A phenylalanine sits where a loop of the target runs into a strand, with a helix carrying neighbouring glutamates close by. This is the face of a bacterial nucleotidyltransferase domain-containing protein against which our antibody Fv is modelled. Every structure here, and every gain, loss or tie, comes from computation rather than measurement.

Target: MIGLSQKELEILKEVFKKFDNIKEVILFGSRALGKHRPSSDIDLAIKGNVDINTLSKLKFTLEEDTNLPYFFDVVIYDNLDNLELKKHIDEFGKRIL

Starting Fv: VH: QVQLLESGAVLARPGTSVKISCKASGFTSKHPIMHWVKQRPGQGLEWIGGNKVDNGVTMYDPKFQGRVTITADTSTSTVFMELSSLRSEDTAVYYCARQERNAFAYWGQGTLVTVSS VL: DIQMTQSPSSLSASVGDRVTITCKASQDVYNILSWYQQKPEKAPKSLIYYADELEDGVPSRFSGSGSGTDYTLTISSLQPEDFATYYCLQLYSTPLTFGGGTKVEIK

HC and LC mark the binder's heavy and light chains, each numbered sequentially rather than by an antibody scheme. Each trial is compared with the running best, initially the starting Fv.

## Trial 1: HC H31T

Should HC H31T be adopted, the target is predicted to be held more weakly. HC His31, in CDR-H1, lies along the target's Asp65, Thr66 and Asn67. Threonine finds a hydrogen bond to the Glu64 backbone but rests only against Asn67, so the new bond apparently does not repay the lost coverage of this loop.

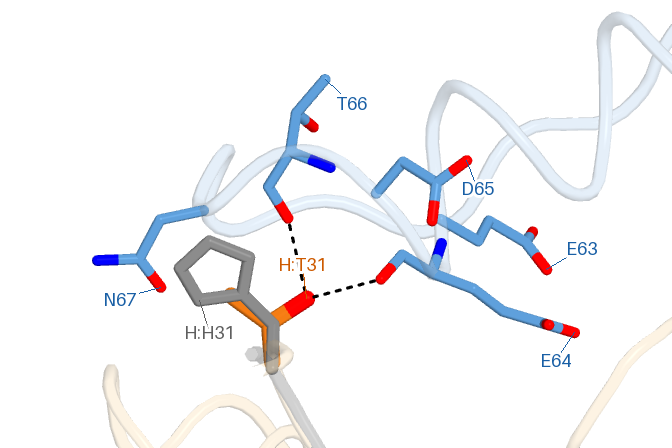
HC H31T beside target Glu64 to Asn67, with the old side chain gray, the new one orange and the target's residues blue. The close-ups each come from a single predicted structure, whose polar contacts are dashed; the text follows the consensus of the predictions, so the two can differ.

## Trial 2: LC N31Y

LC N31Y is computed to be strongly unfavorable. LC Asn31, in CDR-L1, sits against the target's helical Ile52. With tyrosine, the Fv can no longer be placed reliably on the target. The ring may be too bulky, although there are no trustworthy contacts to confirm that.

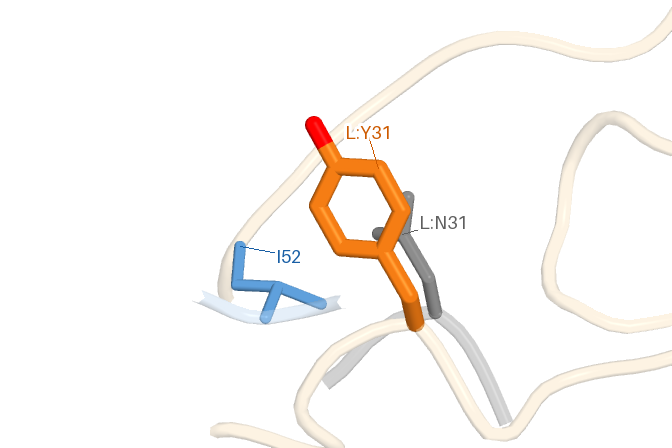
LC N31Y next to target Ile52.

## Trial 3: HC K52I

With HC K52I, the predicted hold on the target loosens sharply, and no convincing complex emerges. HC Lys52, in CDR-H2, hydrogen-bonds to the target backbone at Glu63, Leu68 and Tyr70 while lying against Glu63 and Phe71. Isoleucine has neither the reach nor the amino group to serve those carbonyls, which probably removes an anchor.

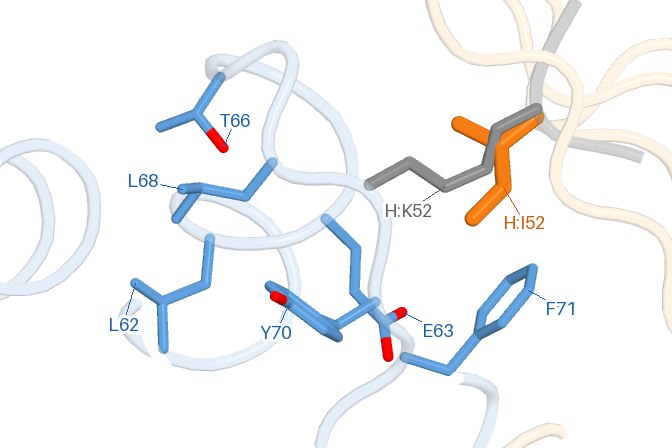
HC K52I laid onto the earlier pose, near target Glu63, Leu68, Tyr70 and Phe71.

## Trial 4: HC R101P + LC Y30W + LC Y50S

Under HC R101P + LC Y30W + LC Y50S, modelled affinity falls steeply and the binding mode becomes uncertain. HC Arg101 bonds through its backbone to target Glu64, LC Tyr30 touches Leu55, and LC Tyr50 hydrogen-bonds around Ile52 and Asn53. Proline has no amide hydrogen to donate and serine lacks tyrosine's reach, but this trial cannot apportion the blame.

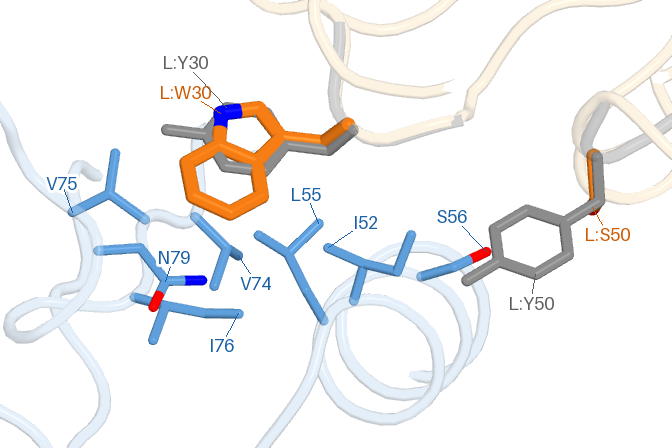
LC Y30W and LC Y50S laid onto the earlier pose, near target Ile52, Leu55 and Ser56.

## Trial 5: HC H31Y + HC R101Y + LC D52S

HC H31Y + HC R101Y + LC D52S is expected to make the binder far less potent at binding the target. New rings replace HC His31, beside the target's Asp65 loop, and HC Arg101, beside Glu64; LC Asp52 has no consistent partner to lose. The variant has no dependable pose, so the cause stays open.

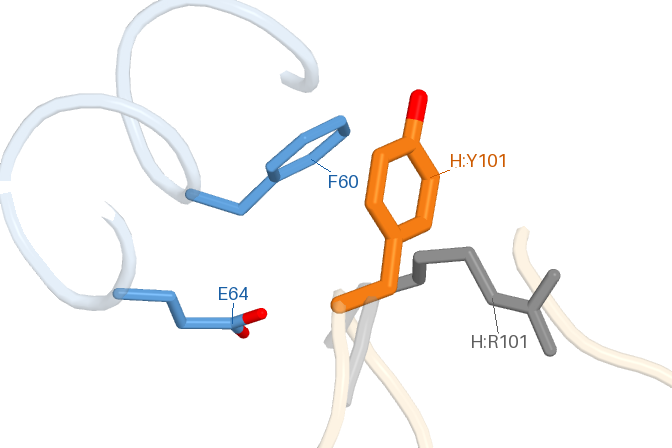
HC R101Y laid onto the earlier pose, beside target Phe60 and Glu64.

## Trial 6: LC Y30I + LC I32S + LC Y50R

The LC Y30I + LC I32S + LC Y50R change seems, in the model, to hurt badly, leaving the docking unresolved. The original side chains together cover the target helix from Ile52 to Lys59, with LC Ile32 against Ser56 and Lys59. Stripping away so much aromatic and nonpolar surface is a plausible collective cause.

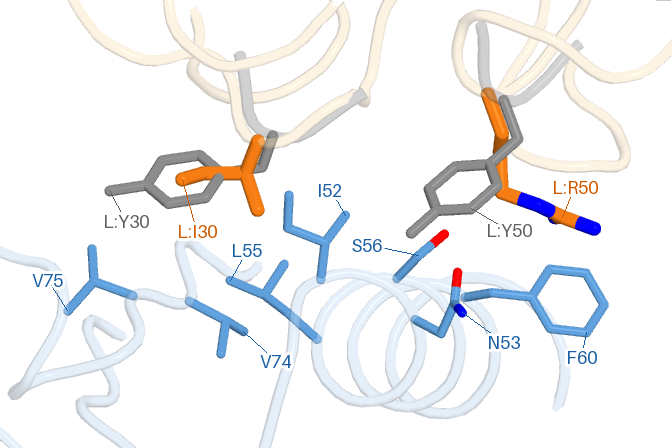
LC Y30I and LC Y50R near target Ile52, Asn53, Leu55 and Ser56.

## Trial 7: LC Y92D

Should LC Y92D be adopted, we expect a much weaker grip on the target. LC Tyr92, in CDR-L3, bonds through its backbone to target Lys59 and through its hydroxyl to the Val74 backbone. The aspartate variant cannot be positioned with confidence. I suspect the added negative charge near target Asp73 more than the missing ring.

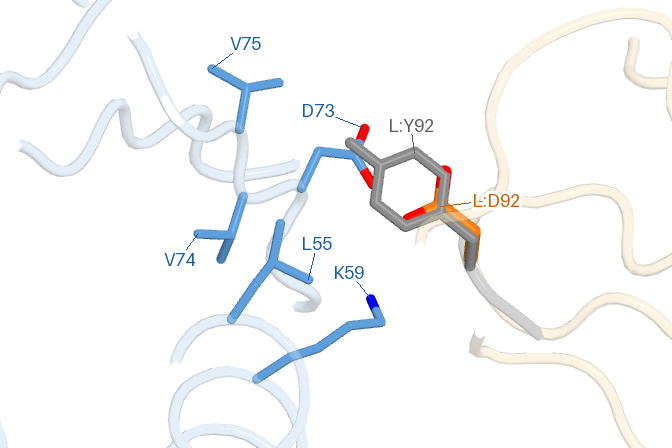
LC Y92D laid onto the earlier pose, near target Lys59, Asp73 and Val74.

## Trial 8: HC K52V + HC R101W + LC S93R

For HC K52V + HC R101W + LC S93R, the prediction is strongly unfavorable, with no settled pose. HC Lys52 again loses its amino group, a bulky ring replaces HC Arg101 near target Glu64, and arginine replaces LC Ser93, which only grazes Asp73. Given trial 3, losing the lysine could suffice, though the others may contribute.

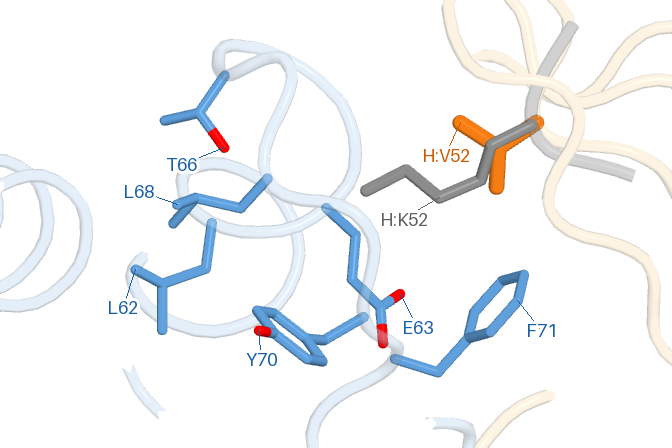
HC K52V laid onto the earlier pose, near target Glu63, Leu68, Tyr70 and Phe71.

## Trial 9: LC Y30W

With LC Y30W, the modelled hold tightens greatly, and this becomes the running best. Where tyrosine meets only target Leu55, the indole spreads over Ile52, Leu55, Val75, Ile76, Asn79 and Leu80, a largely hydrophobic patch between helix and strand. LC Ile32 also gains Leu55, and LC Tyr92 settles against Asp73.

Burying that patch appears to outweigh the hydrogen bonds lost from HC Asn102 to Ser56 and from LC Tyr50 to the Ile52 and Asn53 backbone. The failure in trial 4 therefore probably comes from the accompanying substitutions or the combination.

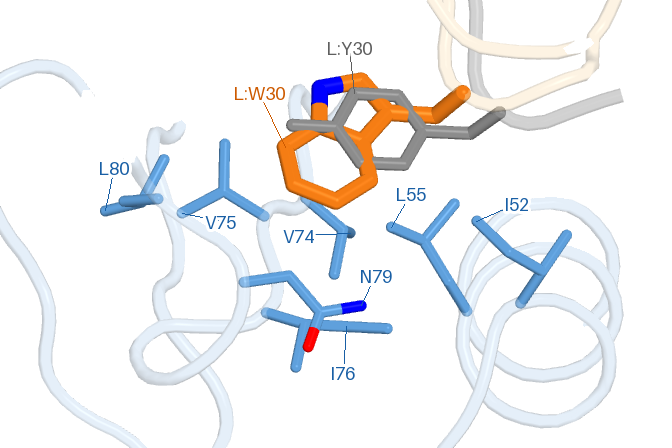
LC Y30W among target Ile52, Leu55, Val75, Ile76, Asn79 and Leu80.

## Trial 10: HC V57P

Under HC V57P, predicted affinity goes down. Proline keeps the valine's contact with target Pro69, but HC Lys52 loses its bond to the Tyr70 backbone and HC Asn55 its bond to the Asn67 side chain. Proline's constrained backbone may shift CDR-H2 enough to disturb these neighbours.

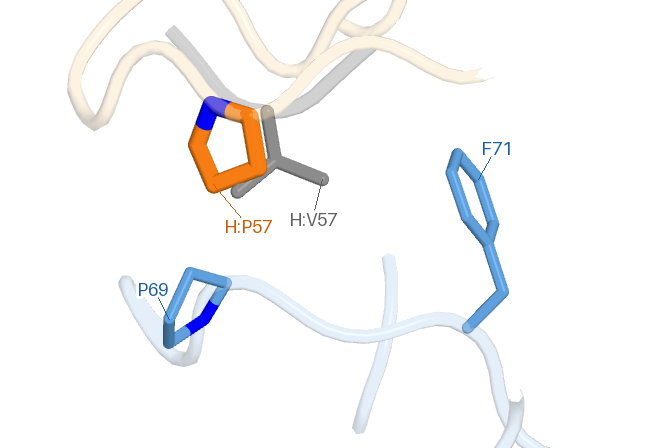
HC V57P beside target Pro69 and Phe71.

## Trial 11: HC N102H + LC W30F + LC S93T

HC N102H + LC W30F + LC S93T is predicted to leave the binder much less potent at binding the target. Histidine keeps the backbone bond to target Glu64 and adds contacts with Ser56, Lys59 and Phe60, while threonine retains serine's current bond to Asp73. Phenylalanine, however, reaches only Leu55, and the packing gained by LC Ile32 and LC Tyr92 disappears. The uncovered patch is the likeliest cause, though it is not isolated here.

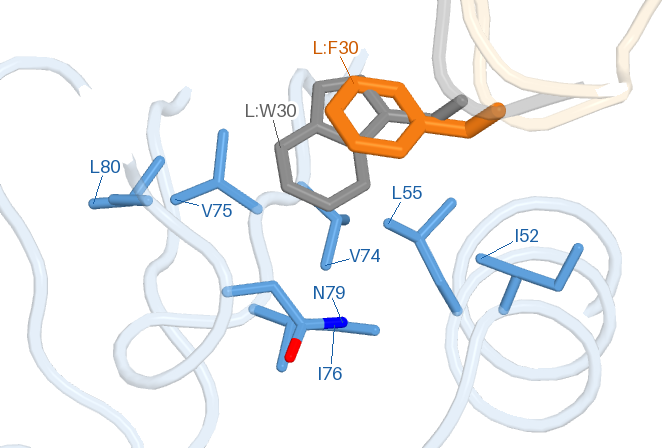
LC W30F near target Ile52, Leu55, Val75, Ile76 and Leu80.

## Trial 12: HC R101N

The HC R101N change seems to help predicted binding, and it is carried forward. Asparagine keeps the same CDR-H3 backbone bond to target Glu64. HC Gln99 now also leans on Glu64, while HC Asn55 loses its bond to the Asn67 backbone. These contacts do not fully explain the gain; a compact side chain may simply let the loop sit better.

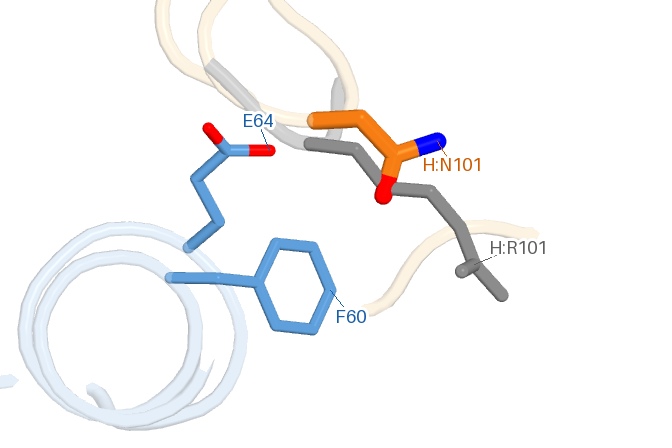
HC R101N beside target Phe60 and Glu64.

## Trial 13: HC V57A

Should HC V57A be adopted, the model has the target held more weakly. Alanine still touches target Pro69, presumably with less surface, and HC Asn102 loses a bond to Glu63. With proline also faring worse, valine's branched shape seems the best fit of those tried.

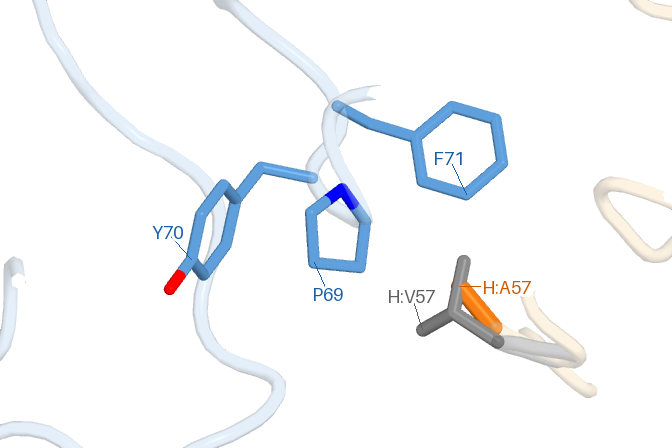
HC V57A near target Pro69, Tyr70 and Phe71.

## Trial 14: LC T94S

LC T94S has essentially no computed effect, and the running best keeps threonine. LC Thr94 hydrogen-bonds to target Asp41, whereas serine only brushes it, and HC Asn102 loses side-chain bonds to Glu63 and Glu64. The contacts would suggest a loss, so these particular bonds may contribute little.

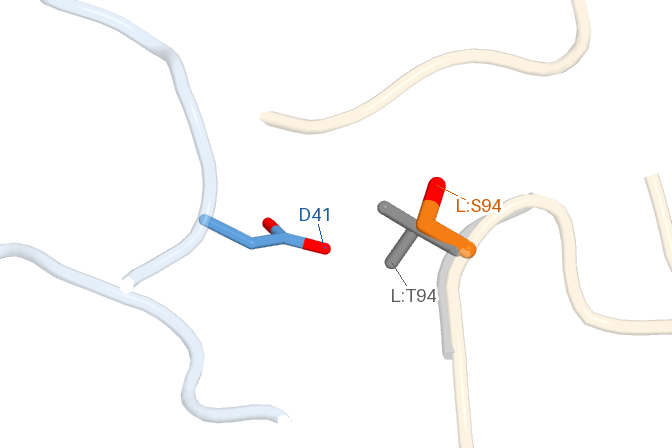
LC T94S next to target Asp41.

## Trial 15: HC H31Y + LC L91N + LC Y92S

With HC H31Y + LC L91N + LC Y92S, the predicted hold tightens, and all three enter the running best. HC Tyr31 keeps histidine's contacts and extends to target Glu64, which HC Ile33 releases. LC Asn91 makes a backbone bond to Lys59, which leucine scarcely reached. LC Ser92 keeps its own backbone bond to Lys59 but gives up Asp73 and Val74, while LC Thr94 closes in on Asp41.

No single substitution can take the credit. Still, the ring at LC position 92 is dispensable in this setting, consistent with charge being the trouble in trial 7.

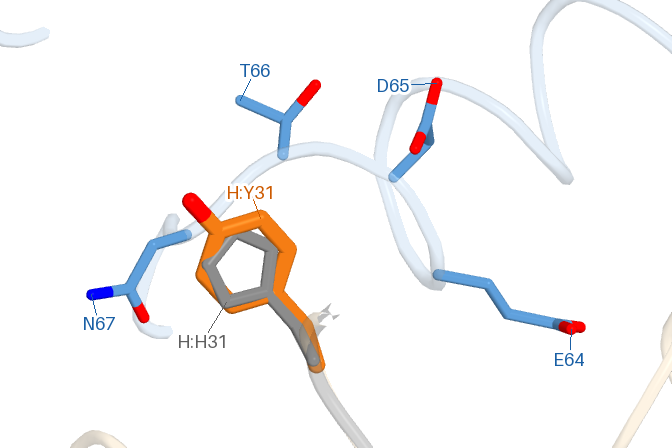
HC H31Y along target Glu64, Asp65, Thr66 and Asn67.

## Trial 16: LC W30Y

Under LC W30Y, computed affinity goes down, so tryptophan stays. Tyrosine reaches target Leu55, Val75 and Ile76 but misses Ile52, Asn79 and Leu80. HC Met59 gains Asp41, but LC Ile32 loses Ser56, and the bonds from LC Ser92 to Lys59 and HC Asn102 to Glu63 go. As in trial 9, the larger ring seems to fit the patch better.

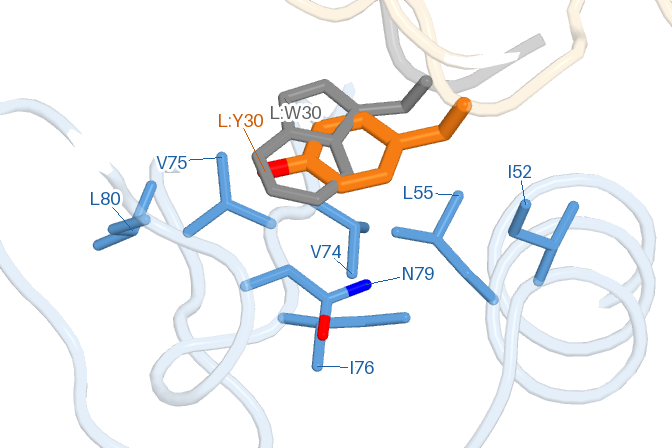
LC W30Y among target Ile52, Leu55, Val75, Ile76, Asn79 and Leu80.

## The resulting design

The overall best comes from trial 15 and carries HC H31Y + HC R101N + LC Y30W + LC L91N + LC Y92S. It is predicted to bind far better than the starting Fv, through a confidently modelled interface.

Final Fv: VH: QVQLLESGAVLARPGTSVKISCKASGFTSKYPIMHWVKQRPGQGLEWIGGNKVDNGVTMYDPKFQGRVTITADTSTSTVFMELSSLRSEDTAVYYCARQENNAFAYWGQGTLVTVSS VL: DIQMTQSPSSLSASVGDRVTITCKASQDVWNILSWYQQKPEKAPKSLIYYADELEDGVPSRFSGSGSGTDYTLTISSLQPEDFATYYCLQNSSTPLTFGGGTKVEIK

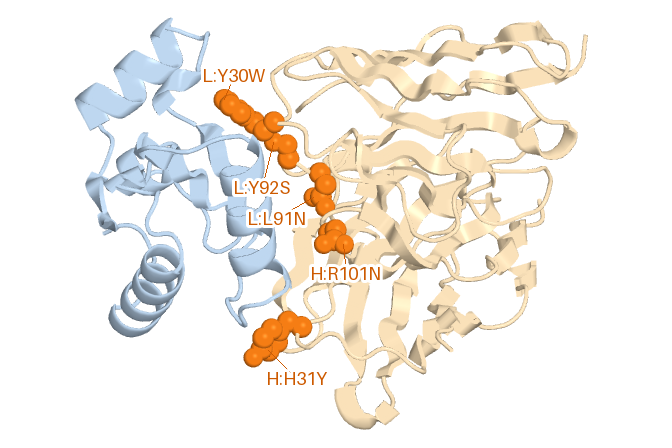
The whole final complex, with the target pale blue, the binder pale orange and the side chains that differ from the start as orange spheres.

The predictions favor a binder with two main anchors. One is tryptophan at LC position 30, covering the target's hydrophobic patch around Ile52, Leu55, Val75, Ile76 and Leu80. The other is lysine at HC position 52, reaching the backbone carbonyls of Glu63, Leu68 and Tyr70. Around these, they favor valine at HC 57 against Pro69, compact asparagine at HC 101 beside Glu64, and a ring at HC 31 along the Asp65 loop. Small neutral polar residues at LC 91 and 92 suit the approach to Lys59, though they are supported only in combination, and LC 94 accepts threonine or serine.

They argue against smaller rings at LC 30, aliphatic replacements for HC Lys52, threonine at HC 31, proline or alanine at HC 57, tyrosine at LC 31 and aspartate at LC 92. Proline or aromatics at HC 101 and replacements for LC Tyr50 also call for caution, although they appear only within unfavorable combinations.